# Reading an antibody interface on a GIY-YIG domain protein

The target was a bacterial GIY-YIG domain-containing protein, and the binder an antibody Fv made of heavy and light variable domains. Every structure and outcome here reflects how a predictive model saw the interface, and none was measured in a lab.

Target sequence: MTESFSANQFFYVYVIQSITESNLYIGHTTDLQRRIGEHNRGETFSTKIHRPWKLIYYETCLHEKDAERRERYLKTNQGGRLLKRRLREFLYNAKANLIPDTGKDDIIKVGKTR

Starting design: VH: QVQLQQSGPRLVRPSQTLSLTCAISGDSVSNTWVIWNWIRQSPSRGLEWLGYTHYEYRFYNDYAVSVKSRITVNPDTSRNQFTLQLNSVTPEDTALYYCARMVKRPALDYWGQGTLVTVSS VL: QSALTQPASVSGSPGQSITISCTGTSSDVERLKYVSWYQQHPDKAPKVLLYYASKRASGVSSRFSGSKSGNTASLTISGLQAEDQADYHCSSPTRSNMLVFGGGTKLTVL

Predicted complex (target, then binder):
Amino acid sequence: MTESFSANQFFYVYVIQSITESNLYIGHTTDLQRRIGEHNRGETFSTKIHRPWKLIYYETCLHEKDAERRERYLKTNQGGRLLKRRLREFLYNAKANLIPDTGKDDIIKVGKTR
Amino acid sequence: QVQLQQSGPRLVRPSQTLSLTCAISGDSVSNTWVIWNWIRQSPSRGLEWLGYTHYEYRFYNDYAVSVKSRITVNPDTSRNQFTLQLNSVTPEDTALYYCARMVKRPALDYWGQGTLVTVSS
Amino acid sequence: QSALTQPASVSGSPGQSITISCTGTSSDVERLKYVSWYQQHPDKAPKVLLYYASKRASGVSSRFSGSKSGNTASLTISGLQAEDQADYHCSSPTRSNMLVFGGGTKLTVL
Repeated sequence: MTESFSANQFFYVYVIQSITESNLYIGHTTDLQRRIGEHNRGETFSTKIHRPWKLIYYETCLHEKDAERRERYLKTNQGGRLLKRRLREFLYNAKANLIPDTGKDDIIKVGKTR
Repeated sequence: QVQLQQSGPRLVRPSQTLSLTCAISGDSVSNTWVIWNWIRQSPSRGLEWLGYTHYEYRFYNDYAVSVKSRITVNPDTSRNQFTLQLNSVTPEDTALYYCARMVKRPALDYWGQGTLVTVSS
Repeated sequence: QSALTQPASVSGSPGQSITISCTGTSSDVERLKYVSWYQQHPDKAPKVLLYYASKRASGVSSRFSGSKSGNTASLTISGLQAEDQADYHCSSPTRSNMLVFGGGTKLTVL
């Protein structure tokens, strides 16, 4: 019985975006909440000056080596371009920048539906 | 529609703690898509960002270097508000204080009505 | 004081176009694409006009436009109207603070 519970651990490959600078950071972890907290508390040298960070995307799998390989791919020029294309509406659609906007009109009216 | 309603005392004595509250309607203080800020304005310094609180699994805060040793921002999800505490005030803390919501690519798209706080004996 | 420099005042006549500058240091060039602009009438809170240097906020007239070049961002108001008389502030992220603001520009409509 020593292995059955540990065999179901998910490994997360995650993407966070700086709210103020739109920079992306890619990593992997077994605990999204803990890791995002470390970034937002300024405990990671490479990310502390770009705080605060928002989690915008993650993938999950059951083997650490698969997560590690995926993270490395997304950090390549090709992987980065495909990631940005996958997330194009969130990254480049003006309406995503104002959600939720509860002014007199909803934020979706700014761009009109197309 | 988002509205930010400010409250708090307008006169504070030197060395005491300034405490202001910003109540949110039409949005949530735990909205993970926005940042909740305190900003002040004075004739000598203009607009000055003071600090924020942001919810991503839990609340995380950061503060301007100039006030970091004296400031706390306290979110309250049950009342849907966030509070500024500035300790050990001096007359130089006299200012018009605003709370404001920040959306990404940063824009402060909703502001409170402002609270003029005078620090004097 | 402020890392962003604005002229103290500008003026224009109704129907004209005016431009307000917001100049950072050379180290701020890459952050100026995140400039936001605010209009503040007397005794009122600031109101966002533009963000990301040139994007108009919801409900803002197309008479307001923005641009940047080098370490200078610009707000242009075309078809100047009496109600445009106000203070105008620019803002940008910095490495040490969430935001820094310019000193403000008082626009007078003649």

Residues are numbered sequentially along each chain, without an antibody numbering scheme.

The starting design leaned on its second heavy-chain loop, CDR-H2. Heavy Tyr57 and Tyr60 lay against a helical stretch of the target, while heavy Glu56 hydrogen-bonded to the backbone of a strand. Heavy Ile35, Tyr52 and His54 gathered around target Pro52, and CDR-H3 reached target Thr20, Asn97 and Leu98. Salt bridges joined heavy Asp62 to target Arg51 and light Arg31 to target Glu21.

## Heavy W33G/Y60N

Heavy W33G/Y60N ranked far lower than the starting design. Heavy Trp33, in CDR-H1, had rested against target Lys54, Phe90 and Ile99, while heavy Tyr60 had covered target Gly37, Asn40 and Arg41. The model could not place the variant reliably. Removing both rings probably cost too much contact surface, though their separate shares were unclear.

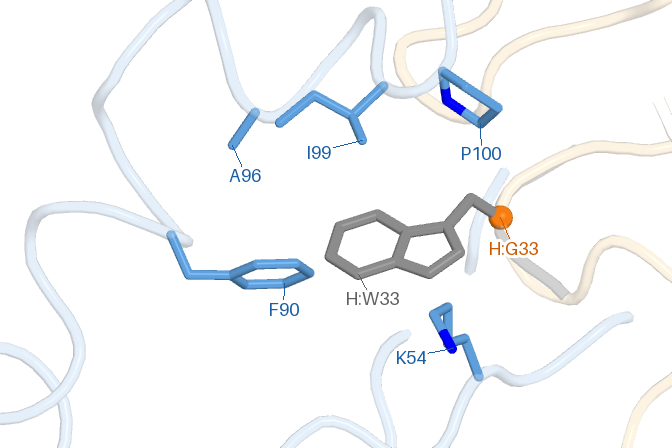
Heavy W33G laid onto the earlier pose, with the old side chain gray, the new one orange, and target residues including Lys54, Phe90 and Ile99 blue. Here and below, any dashes link polar atoms that lie close in one sampled model; the discussion ignores those that don't recur across predictions.

## Heavy T32S/E56R

With heavy T32S/E56R, predicted binding became much less likely than at the start, and no dependable pose emerged. Heavy Thr32 had hydrogen-bonded to target Lys54, and heavy Glu56 had leaned on that lysine while bonding to the backbone of target Leu55. Serine kept a hydroxyl, but arginine reversed a charge and may have been repelled by the lysine.

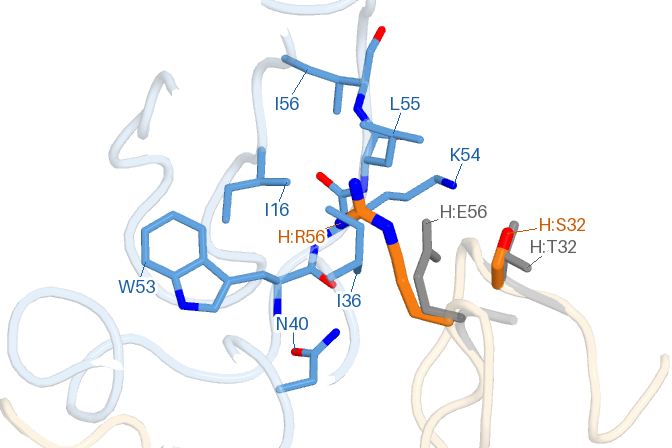
Heavy T32S/E56R overlaid on the earlier pose beside target Trp53, Lys54 and Leu55.

## Heavy G26F/D109E

Heavy G26F/D109E ranked about level with the start, which remained the best design so far. Neither position, in CDR-H1 and CDR-H3 respectively, held a lasting target contact before or after. Elsewhere, light Tyr52 gained a hydrogen bond to target Ser22, and heavy Arg58 no longer sat near the like charge of target Arg41, with no evident net benefit.

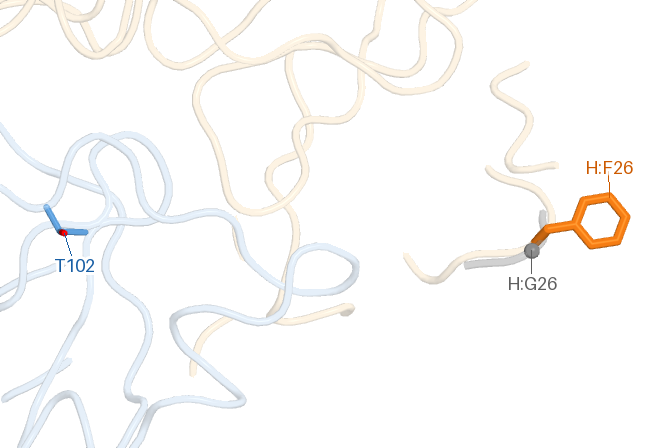
Heavy G26F shown with target Thr102.

## Heavy W33S/R105Y

Heavy W33S/R105Y ranked higher than the start and became the best design so far. Heavy Ser33 only grazed target Ile19 and Lys54, giving up the tryptophan's packing. In CDR-H3, heavy Arg105 had touched target Asn97, whereas the tyrosine packed against target Ser22 and Asp101 and hydrogen-bonded to both.

A ring tipped with a hydroxyl may have suited that polar patch. However, the pose also shifted, and neither change was tested alone.

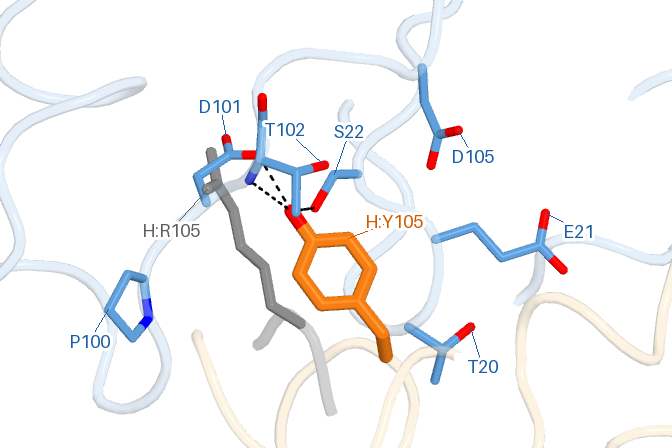
Heavy R105Y among target residues including Ser22 and Asp101.

## Heavy T32S/Y60N

Adding heavy T32S/Y60N to this new background sent the ranking far lower and left the binder's placement uncertain. Serine could in principle have preserved heavy Thr32's hydrogen bond to target Lys54. Asparagine seemed the likelier problem, being too short to replace heavy Tyr60 over target Gly37, Asn40 and Arg41. A helical glycine leaves an open surface that a flat ring can cover well.

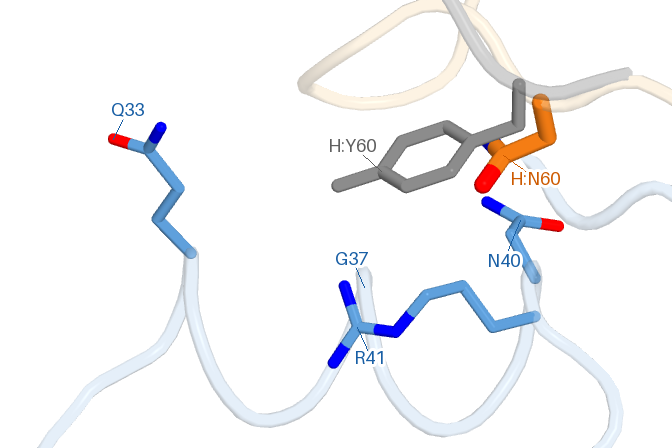
Heavy Y60N superimposed on the earlier pose near target Gly37, Asn40 and Arg41.

## Heavy Y57A and light R31V

The model judged heavy Y57A with light R31V far less likely to bind than the best design so far, and found no convincing arrangement. Heavy Tyr57 had nestled against target Leu32, Gln33, Ile36 and Leu55, and light Arg31, in CDR-L1, had paired with target Glu21. Alanine presumably left the largely hydrophobic patch uncovered, while valine could not form a salt bridge.

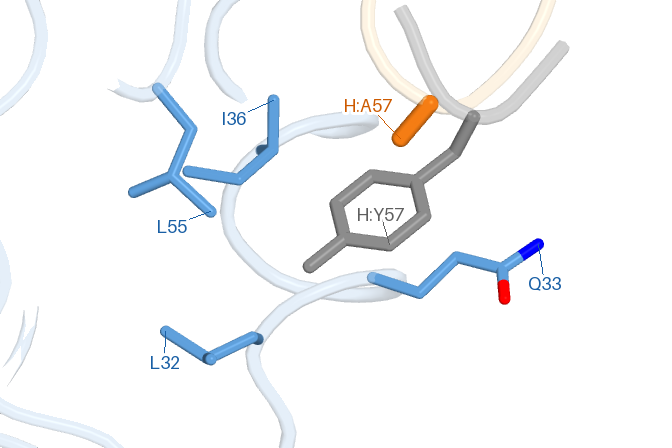
Heavy Y57A laid onto the earlier pose with target Leu32, Gln33, Ile36 and Leu55.

## Heavy E56T and light M98A

Heavy E56T with light M98A fell far below the best design so far. Heavy Glu56 had reached target Lys54 and the Leu55 backbone, and light Met98, in CDR-L3, had touched target Thr20. Both replacements were shorter and may have lacked the reach, although there was no trustworthy pose in which to check.

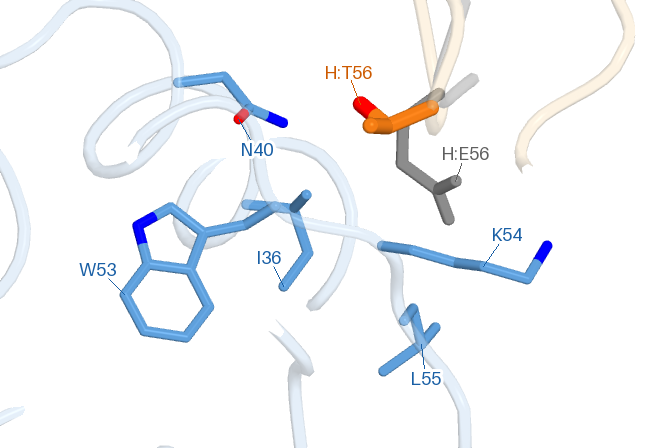
Heavy E56T placed on the earlier pose near target Lys54 and Leu55.

## Light Y34A/Y51R

Light Y34A/Y51R ranked much lower than the best design so far, with its position on the target unresolved. Light Tyr34, in CDR-L1, had lain against target Glu21, and light Tyr51, in the framework, against target Ile99. Either losing the first ring or bringing a charge up to the nonpolar isoleucine could have been responsible.

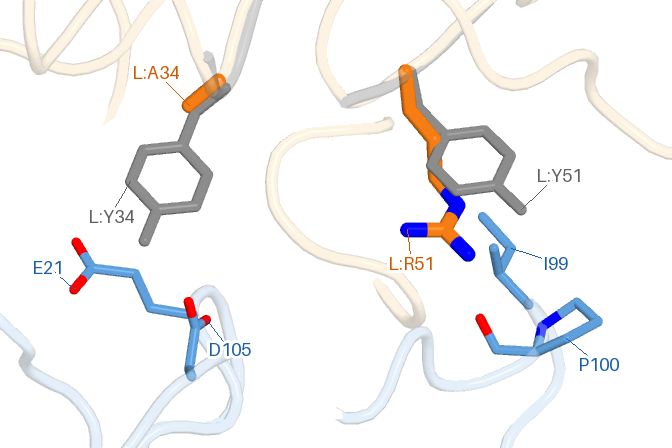
Light Y34A/Y51R overlaid on the earlier pose with target Glu21 and Ile99.

## Heavy I35L/Y52F

Heavy I35L/Y52F was far less likely to bind, by the model, than the best design so far. Heavy Ile35 had contacted target Ile19 and Pro52, and heavy Tyr52 had shared that proline. Moving a side-chain branch and removing a hydroxyl were enough to leave the pose in doubt. That suggested a shape-sensitive site, but the contacts did not explain so large a drop.

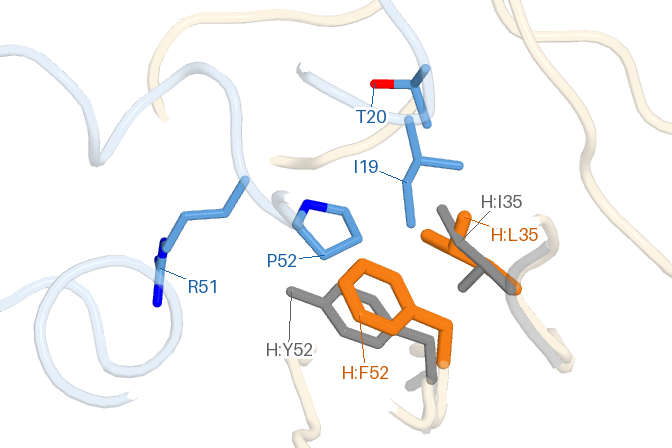
Heavy I35L/Y52F beside target Ile19, Thr20, Arg51 and Pro52.

## Heavy Y52G/Y60K

Against the best design so far, heavy Y52G/Y60K ranked far lower and could not be positioned with confidence. Glycine removed the ring that had met target Pro52. Lysine replaced the ring on the target helix with a flexible, positively charged chain, probably a poor neighbour for target Arg41.

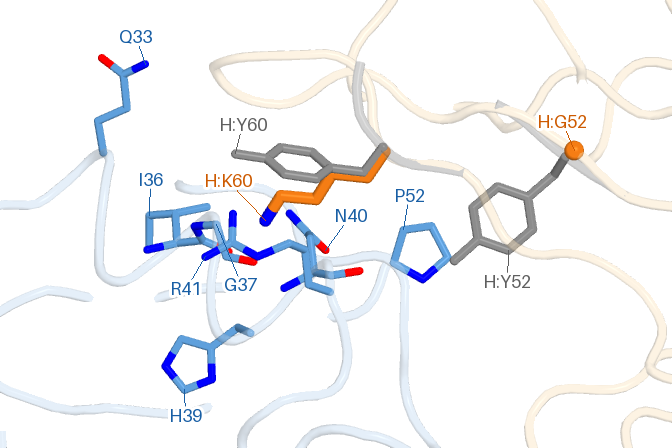
Heavy Y52G/Y60K set onto the earlier pose near target Gly37, Arg41 and Pro52.

## Heavy Y57F/A107K

Heavy Y57F/A107K ranked higher than the best design so far, and both changes were carried forward alongside heavy W33S/R105Y. Heavy Phe57 kept the tyrosine's packing against target Gln33, Ile36 and Leu55, though not Leu32. Heavy position 107, in CDR-H3, had no consistent target contact as either residue, and heavy Tyr105 lost its hydrogen bond to target Ser22.

Phenylalanine may have suited the mostly nonpolar patch, but the contacts neither explained the gain clearly nor assigned it to one change.

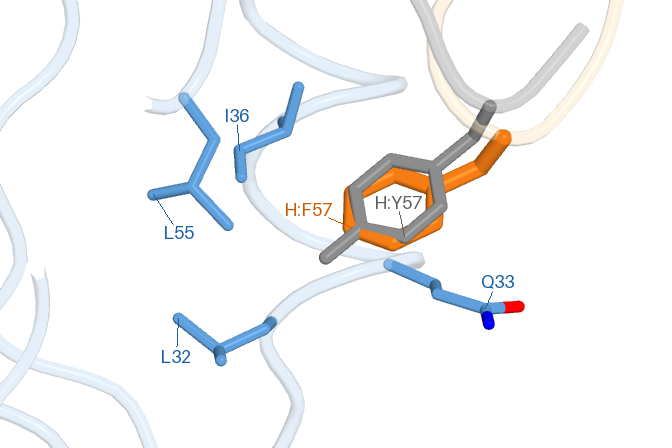
Heavy Y57F with target Leu32, Gln33, Ile36 and Leu55.

## Heavy Y52Q and light K33N

Combining heavy Y52Q with light K33N made predicted binding much less likely than for the updated best design so far. No reliable complex emerged. Light Lys33, in CDR-L1, had made no persistent target contact, so suspicion fell on heavy Tyr52, whose ring probably offered target Pro52 a better surface than polar glutamine could.

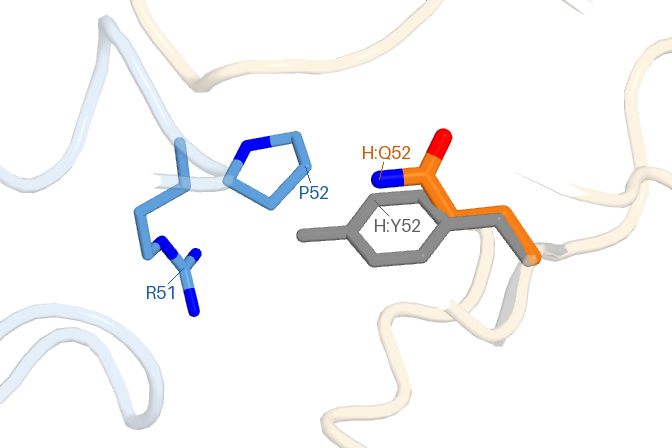
Heavy Y52Q laid onto the earlier pose beside target Arg51 and Pro52.

## Heavy H54F/E56W

Heavy H54F/E56W landed far below the best design so far, without a credible pose. Heavy His54 had fitted against target Ile19 and Pro52, and heavy Glu56 against target Lys54 and the Leu55 backbone. The larger rings may have crowded this area, and tryptophan lacked glutamate's charge and hydrogen-bond acceptors.

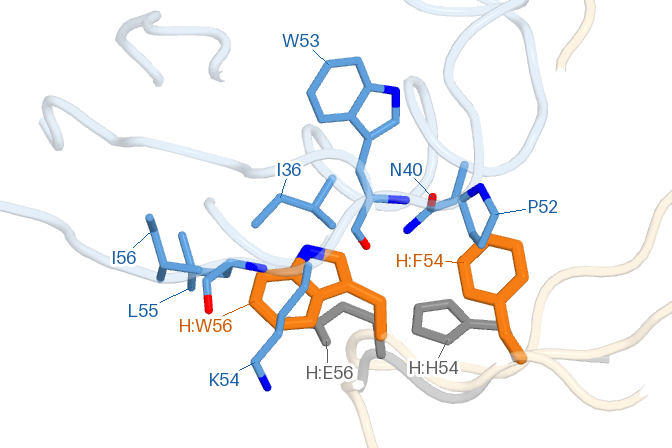
Heavy H54F/E56W superimposed on the earlier pose near target Pro52, Lys54 and Leu55.

## Heavy I35A/E56T

The ranking for heavy I35A/E56T was much lower than for the best design so far, and the binder shifted. Heavy Ala35 merely brushed target Leu98, where isoleucine had engaged target Ile19 and Pro52. Heavy Thr56 bonded to the backbone of target Tyr92 instead of Leu55. The smaller side chains apparently could not hold the earlier arrangement.

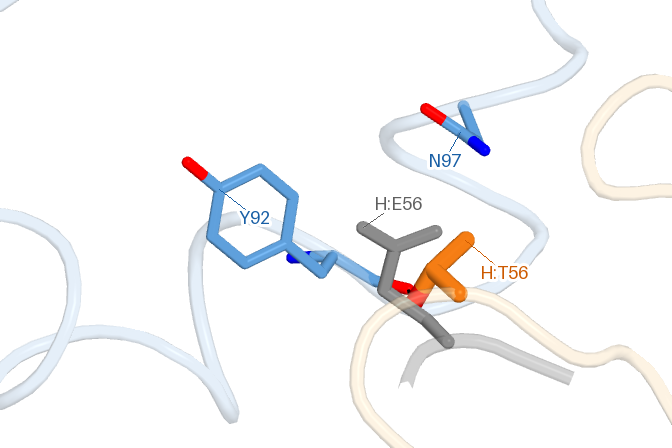
Heavy E56T near target Tyr92 and Asn97, with the old binder laid onto the new pose.

## Heavy S33N/Y60R

By the model, heavy S33N/Y60R was far less likely to bind than the best design so far, and its placement was unclear. Heavy Ser33 had only skimmed target Ile19 and Lys54, whereas heavy Tyr60 had covered target Gly37, Asn40 and Arg41. Trading that ring for a positive charge beside an arginine was plausibly the greater cost.

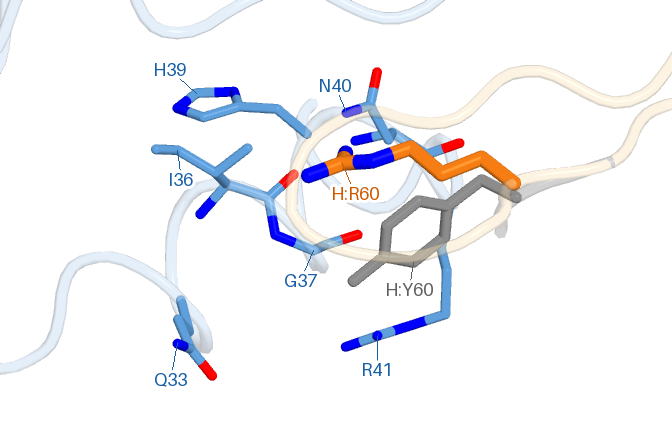
Heavy Y60R overlaid on the earlier pose with target Gly37, Asn40 and Arg41.

## Heavy W33S/Y57F/R105Y/A107K

The best design overall carried heavy W33S/Y57F/R105Y/A107K and an unchanged light chain. It ranked far higher than the start, and its interface was predicted with moderate confidence.

Final design: VH: QVQLQQSGPRLVRPSQTLSLTCAISGDSVSNTSVIWNWIRQSPSRGLEWLGYTHYEFRFYNDYAVSVKSRITVNPDTSRNQFTLQLNSVTPEDTALYYCARMVKYPKLDYWGQGTLVTVSS VL: QSALTQPASVSGSPGQSITISCTGTSSDVERLKYVSWYQQHPDKAPKVLLYYASKRASGVSSRFSGSKSGNTASLTISGLQAEDQADYHCSSPTRSNMLVFGGGTKLTVL

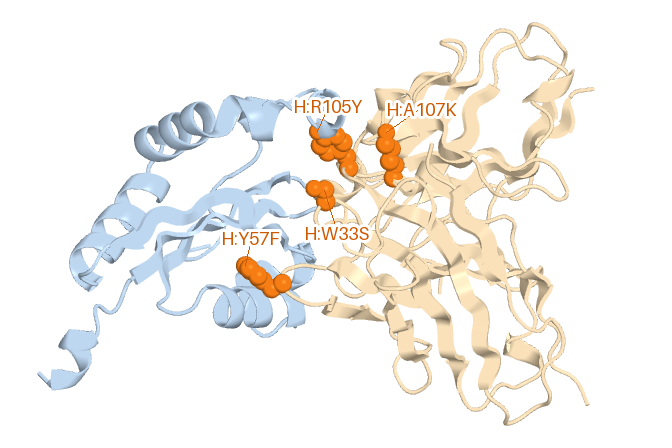
The whole final complex, with the target pale blue, the binder pale orange and the heavy W33S/Y57F/R105Y/A107K side chains as orange spheres.

## What this target wants from a binder

The predictions favored aromatic rings against the target helix: phenylalanine or tyrosine at heavy 57 for target Gln33 and Ile36 and nearby Leu55, and tyrosine at heavy 60 for target Gly37, Asn40 and Arg41. They also favored heavy Ile35, Tyr52 and His54 around target Pro52, with heavy Thr32 and Glu56 supplying hydrogen bonds to target Lys54 and the Leu55 backbone.

Around that core, the preferred design kept opposite charges facing target Arg51 and Glu21, plus packing from light Tyr34, Tyr51 and Met98. Heavy 33 could be small, at least alongside heavy Tyr105.

Because changes came in pairs, rules for single positions remain inferences. On that footing, the predictions argued against removing the rings at heavy 52, 57 or 60, replacing heavy Glu56, adding positive charge near target Arg41 or Lys54, and even subtly reshaping the cluster around target Pro52.